# Nanobody mutations against a DUF1844 domain-containing protein

Target, a DUF1844 domain-containing protein from an unclassified Curtobacterium: MTNITPAAAAARENARTNGGQFGEQQHAEASAGVVRPLPKPEDFHQDFADAVRDADRAANGDSNDDEHDALIDLNAAAEGYLEAHRRAGTLDLDSIVTGPNGQQQPSFHAALKRMVDRTEEVTGDDGSNDDEFDHLNNFKEVVRSHFDLPEDDED

Starting nanobody, numbered sequentially along the chain: EVQLQASGGGLVQAGGSLRLSCAASGSISLNGQSAWYRQSPGKERELVAKSLEFYTIYADSVKGRFTISNDAAKNTVDLQMNSLKPEDTAVYYCNAVYTRYLGGGHRLYQVWGQGTQVTVSS

Predicted structure:
Amino acid sequence: MTNITPAAAAARENARTNGGQFGEQQHAEASAGVVRPLPKPEDFHQDFADAVRDADRAANGDSNDDEHDALIDLNAAAEGYLEAHRRAGTLDLDSIVTGPNGQQQPSFHAALKRMVDRTEEVTGDDGSNDDEFDHLNNFKEVVRSHFDLPEDDED
Amino acid sequence: EVQLQASGGGLVQAGGSLRLSCAASGSISLNGQSAWYRQSPGKERELVAKSLEFYTIYADSVKGRFTISNDAAKNTVDLQMNSLKPEDTAVYYCNAVYTRYLGGGHRLYQVWGQGTQVTVSS
């Protein structure tokens, strides 16, 4: 069972509704007289930590369902994080980071967006469980490195 | 059985350069996840650099001085180390992560090379 923070739960709900039913979501919030605070980028750090831990455990297990669930949770945290940065005006999908040795690579936000796009590909009709597993293991390492998250001590 | 062979260590003056190389035996590809770690006496092994599909990671202490690279034709991962400092003295280990697809399942495996000593004199 995946434990998800209130911020990640709110991000999942927003992502699910923003794609389709603007009127109902906005009306429900107004009718309750309560507007839930939208998550800030920092509110996703625990969700990333939890998702990476679950991804490590799935990588050492035998369950395709656990692999899929870990990927979906990691992807939801990433989508929420990028959207929080978009709302804050701090989203940077276009920067290329140049190290002192001239090596170029995408910014973290650009790398994360590529991982989110890849999730759609591997979970779509033409994807496979092998593709999901390979993607999960790359995705978790990009996230782990950026947030300096611990590795699972499995040996 | 998959094995990694690390080479290229040695003694070098501070400010100098070395290139470490890690070659895989067997039928794995180093295009996935490969890395260099190091360990100084009395310290835990630490990540130096990691190569992912389209993203590279460096320890803060080596950013700008070290470059990880893959050569798919030779199936190697190299670590170019420039502007070496005495604190870079360590045993350097290469690591790769690969997937084996078993009937209906997946297993993620790590494999480590033998260490190669790098010593940087002041």

All structures and binding effects described here were predicted by computation, not measured.

## T56S

With T56S in place, the binder was predicted to bind better, and this variant became the best design so far. Thr56 in CDR2 had hydrogen-bonded to the target's Gln105 through both backbone and side chain. Ser56 kept only the backbone bond, so the side-chain bond seemed dispensable, though the contacts did not explain the gain.

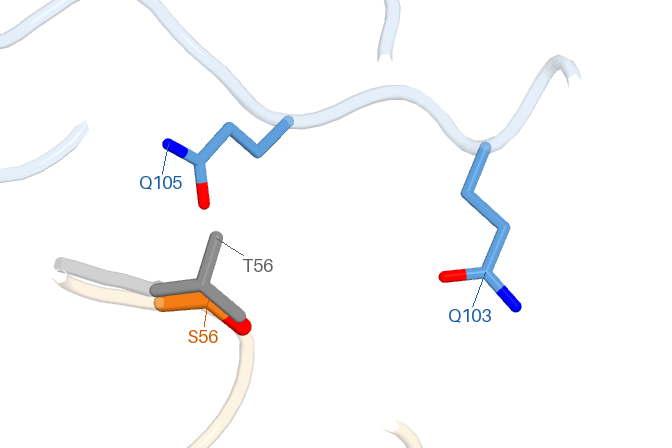
T56S near the target's Gln103 and Gln105, with the old side chain gray, the new one orange and target residues blue. Each close-up shows one of several predicted models, with close polar atoms joined by dashes; a bond that most other predictions lack is treated as absent in the text.

## Y55S and I57V

Y55S with I57V loosened predicted binding, and the pair was dropped. In CDR2, Tyr55 had rested against the target's Gln105, Ala111 and Val142, and Ile57 against its Ser145. The smaller replacements only grazed Gln105 and Ser145, respectively, and the binder's Ser56 lost its backbone bond. Shrinking both side chains probably left this surface poorly covered.

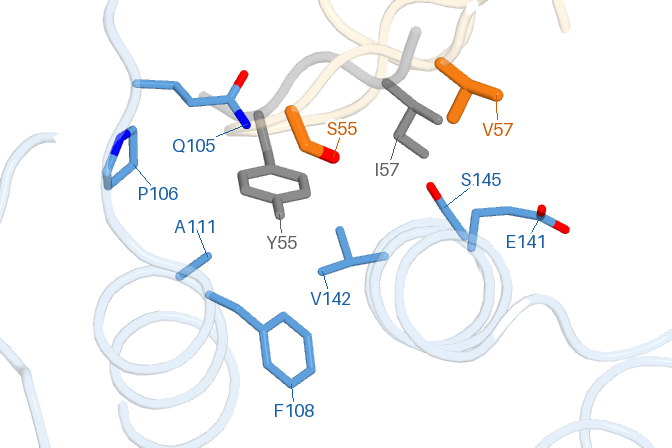
Y55S and I57V among target residues including Gln105, Ala111, Val142 and Ser145.

## G32I

With G32I, the modelled association improved, and the mutation was kept. Gly32 in CDR1 had made no lasting contact, whereas Ile32 lay against the target's Asp134 and Asn137. The added packing apparently outweighed the loss of a hydrogen bond from the binder's Gln33 to the Asn137 backbone. The binder's Lys50 also traded a salt bridge with the target's Glu141 for a hydrogen bond to its Ser145.

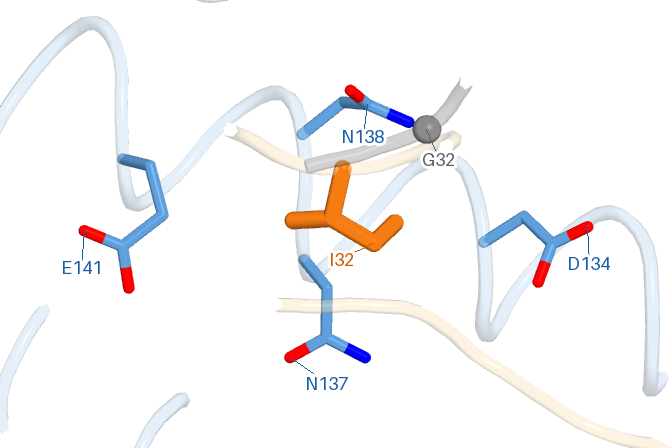
G32I beside the target's Asp134, Asn137, Asn138 and Glu141.

## Y101E and L108F

Modelling Y101E with L108F gave severely impaired binding, and neither was retained. In CDR3, Tyr101 had touched the target's Asp130, and Leu108 its Phe133 and Asn137. The variant could not be placed reliably on the target. Glutamate may have been repelled by the acidic patch, or phenylalanine may have been too bulky.

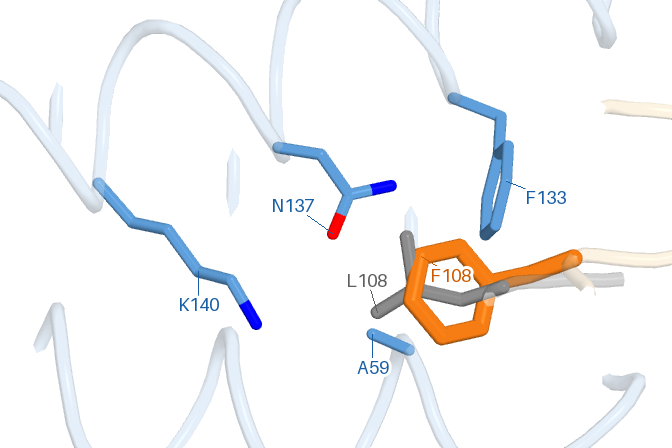
L108F with the target's Ala59, Phe133, Asn137 and Lys140.

## T99N and G105S

T99N with G105S moved predicted binding downward, so the best design so far stood. In CDR3, Asn99 preserved threonine's packing on the target's Phe133 and hydrogen bond to its Asp134. Ser105 reached the target's Asp62, where glycine had no stable contact. The cost may have arisen elsewhere, since the binder's Ile32 left the target's Asn137 and the Lys50 bond to the target's Ser145 disappeared.

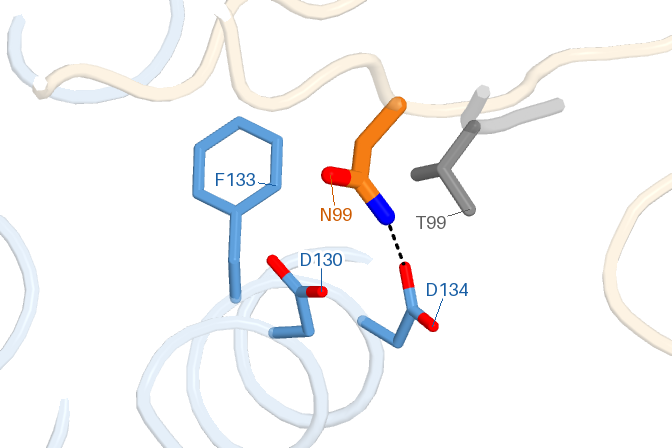
T99N near the target's Asp130, Phe133 and Asp134.

## S34T and E53K

With S34T and E53K, the binder was expected to bind better, and both were carried forward. Position 34 in CDR1 made no consistent contact before or after. In CDR2, Lys53 lay against the target's Met115 and Asn138 as glutamate had, but brought a positive charge near its Arg118. That would normally be unfavorable, so the gain may have been indirect: the binder's Tyr55 reached the target's Ser107, and its His106 bonded to the target's Asp130.

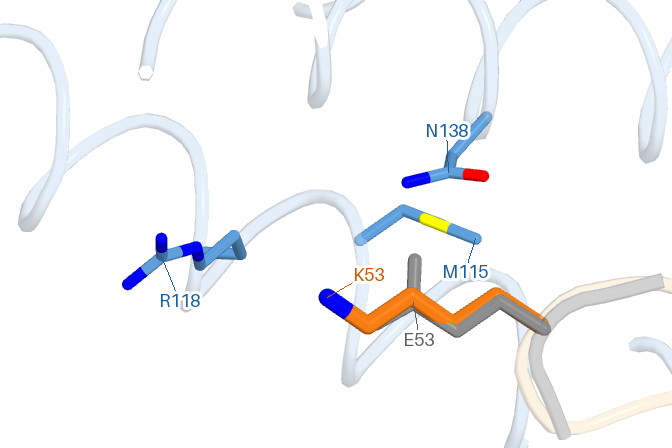
E53K beside the target's Met115, Arg118 and Asn138.

## K50N and K53S

K50N with K53S made the modelled complex much looser and was discarded. In CDR2, Asn50 only brushed the target's Ser145, to which lysine had hydrogen-bonded. Ser53 removed the like charge near the target's Arg118 and still met its Asn138, but no longer reached Met115. The binder's Tyr55 also lost its bond to the target's His146. Side-chain length seemed to matter at one or both positions.

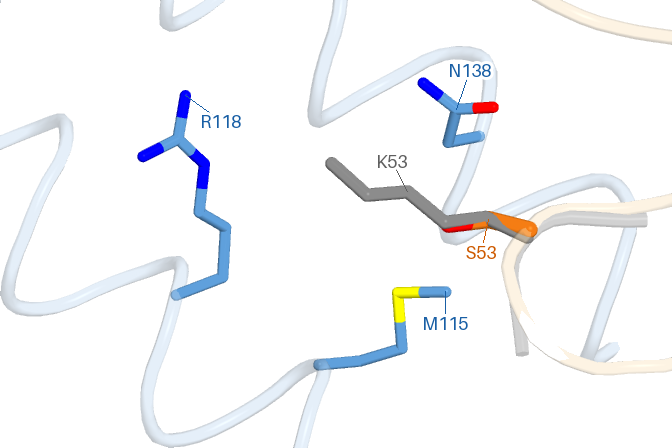
K53S with the target's Met115, Arg118 and Asn138.

## S29T and S56I

With S29T and S56I, the computed association strengthened, giving a new best design so far. Position 29 in CDR1 had no regular target partner either way. Ile56 kept serine's backbone bond to the target's Gln105 and added packing against it, while neighboring Tyr55 settled onto the target's Val142 and His146. Closer CDR2 packing was a plausible cause, though neither mutation was tested alone.

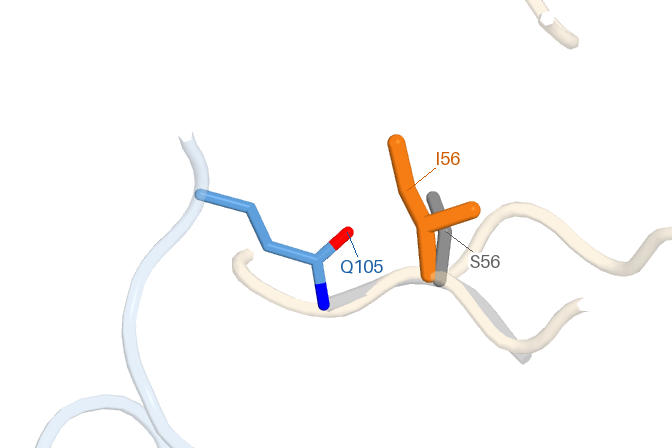
S56I next to the target's Gln105.

## K53E and I57V

The prediction for K53E with I57V was impaired binding, and both were set aside. Glu53 still touched the target's Met115 and Asn138, gained a hydrogen bond to Asn138, and removed the like charge near Arg118. Val57, like isoleucine, met the target's Ser145. These contacts did not account for the decline, but restoring glutamate had evidently not been enough to offset whatever the pair cost.

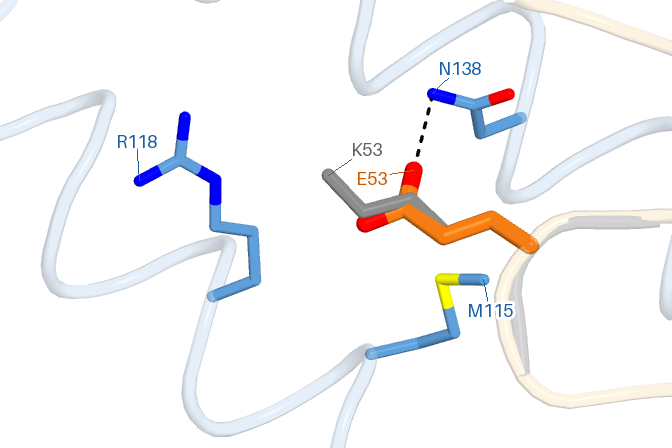
K53E near the target's Met115, Arg118 and Asn138.

## F54L and L108E

F54L with L108E sent predicted binding sharply downward, and the pair was rejected. Phe54 in CDR2 had covered the target's Ala111, Arg114 and Met115, while Leu108 had met its Phe133 and Asn137. No dependable bound arrangement emerged. Losing an aromatic surface or placing a charge against Phe133 could each have been responsible.

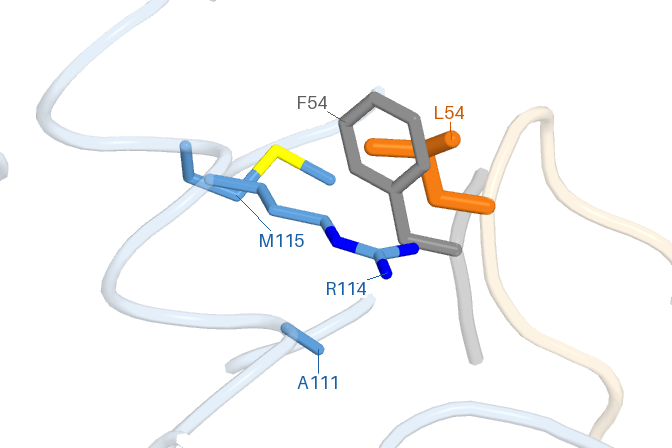
F54L with the target's Ala111, Arg114 and Met115.

## Y55W and I56R

Carrying Y55W and I56R, the binder was predicted to bind worse, so neither stayed. Tyr55 had fitted against the target's Phe108, Ala111, Val142 and His146, hydrogen-bonding to the last. Trp55 kept Phe108 and Val142 but exchanged the others for Gln105 and Ser107. Arg56 retained the backbone bond to the target's Gln105 without isoleucine's packing. Larger side chains apparently did not mean a closer fit.

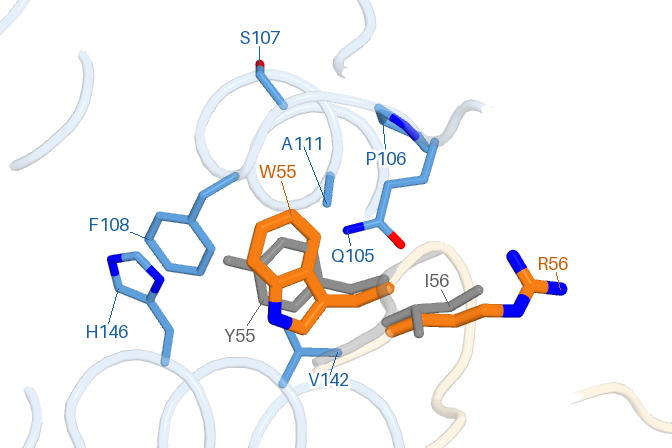
Y55W and I56R among target residues including Gln105, Phe108, Val142 and His146.

## I32R

I32R made predicted binding far looser and was not adopted. Arg32 formed a salt bridge with the target's Asp134 in place of isoleucine's packing on its Asn137. Meanwhile the binder's Lys50, Lys53 and Phe54 lost contact with the target's Ser145, Met115 and Ala111, respectively. The new charge pair seemed poor compensation for disturbing CDR2.

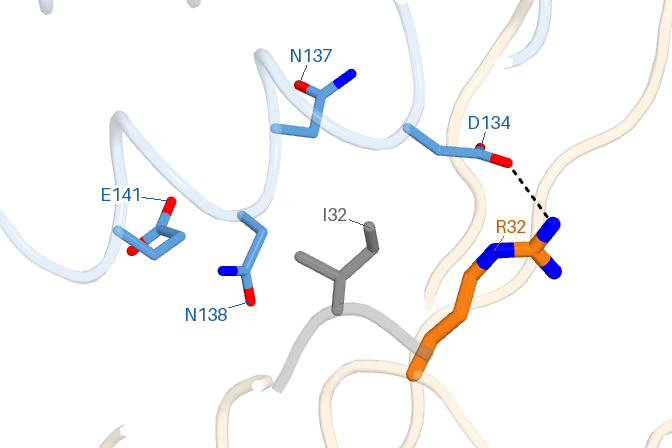
I32R beside the target's Asp134, Asn137, Asn138 and Glu141.

## T99Y

With T99Y, the modelled association deteriorated greatly, and threonine was retained. Tyr99 kept the contact with the target's Phe133 and the bond to its Asp134. However, the binder's Tyr101 lost its own packing on Phe133 and its bonds to Asp134 and the target's Asp130 backbone. The new ring probably crowded out its neighbor.

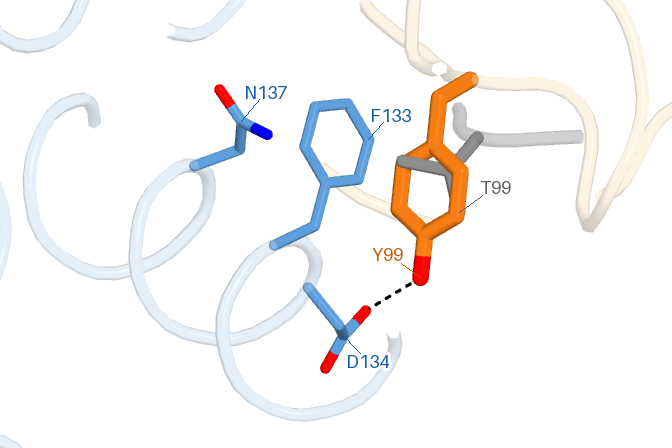
T99Y near the target's Phe133, Asp134 and Asn137.

## I32G

Modelling I32G gave strongly impaired binding, so isoleucine stayed. Gly32 gave up the packing on the target's Asn137. The binder's Gln33 regained its bond to that residue's backbone, and Lys50 its salt bridge with the target's Glu141, but the CDR2 contacts lost with arginine disappeared again. This suggested that Ile32 helped seat the adjacent loop.

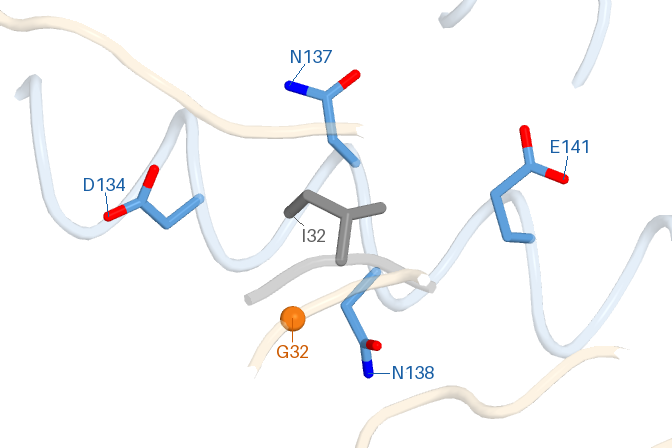
I32G with the target's Asp134, Asn137, Asn138 and Glu141.

## I32G and H106N

I32G with H106N drove predicted binding steeply downward and was not kept. In CDR3, Asn106 bonded to the target's Asp130 and touched its Phe133, where histidine had lacked a persistent contact. Yet Gly32 again lost the target's Asn137, and the same CDR2 contacts vanished. The new interactions did not rescue the glycine substitution.

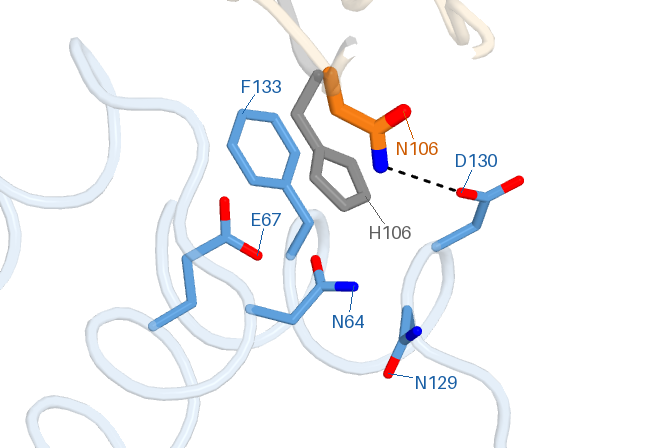
H106N among target residues including Asn129, Asp130 and Phe133.

## The final design and what the target favors

The best design overall carried S29T, G32I, S34T, E53K and T56I. It had a confidently modelled interface and was predicted to bind far better than the starting nanobody.

Final sequence: EVQLQASGGGLVQAGGSLRLSCAASGSITLNIQTAWYRQSPGKERELVAKSLKFYIIYADSVKGRFTISNDAAKNTVDLQMNSLKPEDTAVYYCNAVYTRYLGGGHRLYQVWGQGTQVTVSS

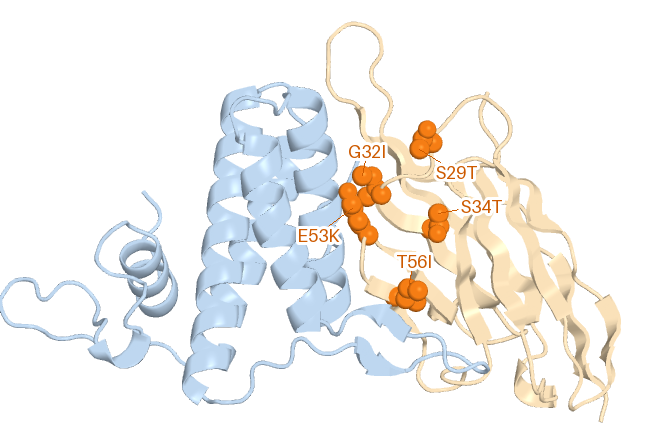
The final complex, with the target pale blue, the binder pale orange and side chains that differ from the start as orange spheres.

The predictions favored a branched hydrophobic residue at binder position 32, against the target's Asn137, over glycine or arginine. In CDR3, they favored a compact Thr99 that left Tyr101 room to engage the target's Asp130, Phe133 and Asp134, with nonpolar Leu108 against its Phe133 and Asn137.

Preferences in CDR2, like those for Tyr101 and Leu108, rested mostly on paired mutations. The favored designs had aromatic Phe54 on the target's Ala111, Arg114 and Met115, and Tyr55 among its Phe108, Val142 and His146. Nonpolar Leu52, Ile56 and Ile57 covered the target's Val142, Gln105 and Ser145, respectively, while the long side chains of Lys50 and Lys53 reached its Ser145 and Met115.

The predictions argued against shrinking these CDR2 residues, adding a ring at position 99, putting glutamate at positions 101 or 108, and trading close packing for a salt bridge.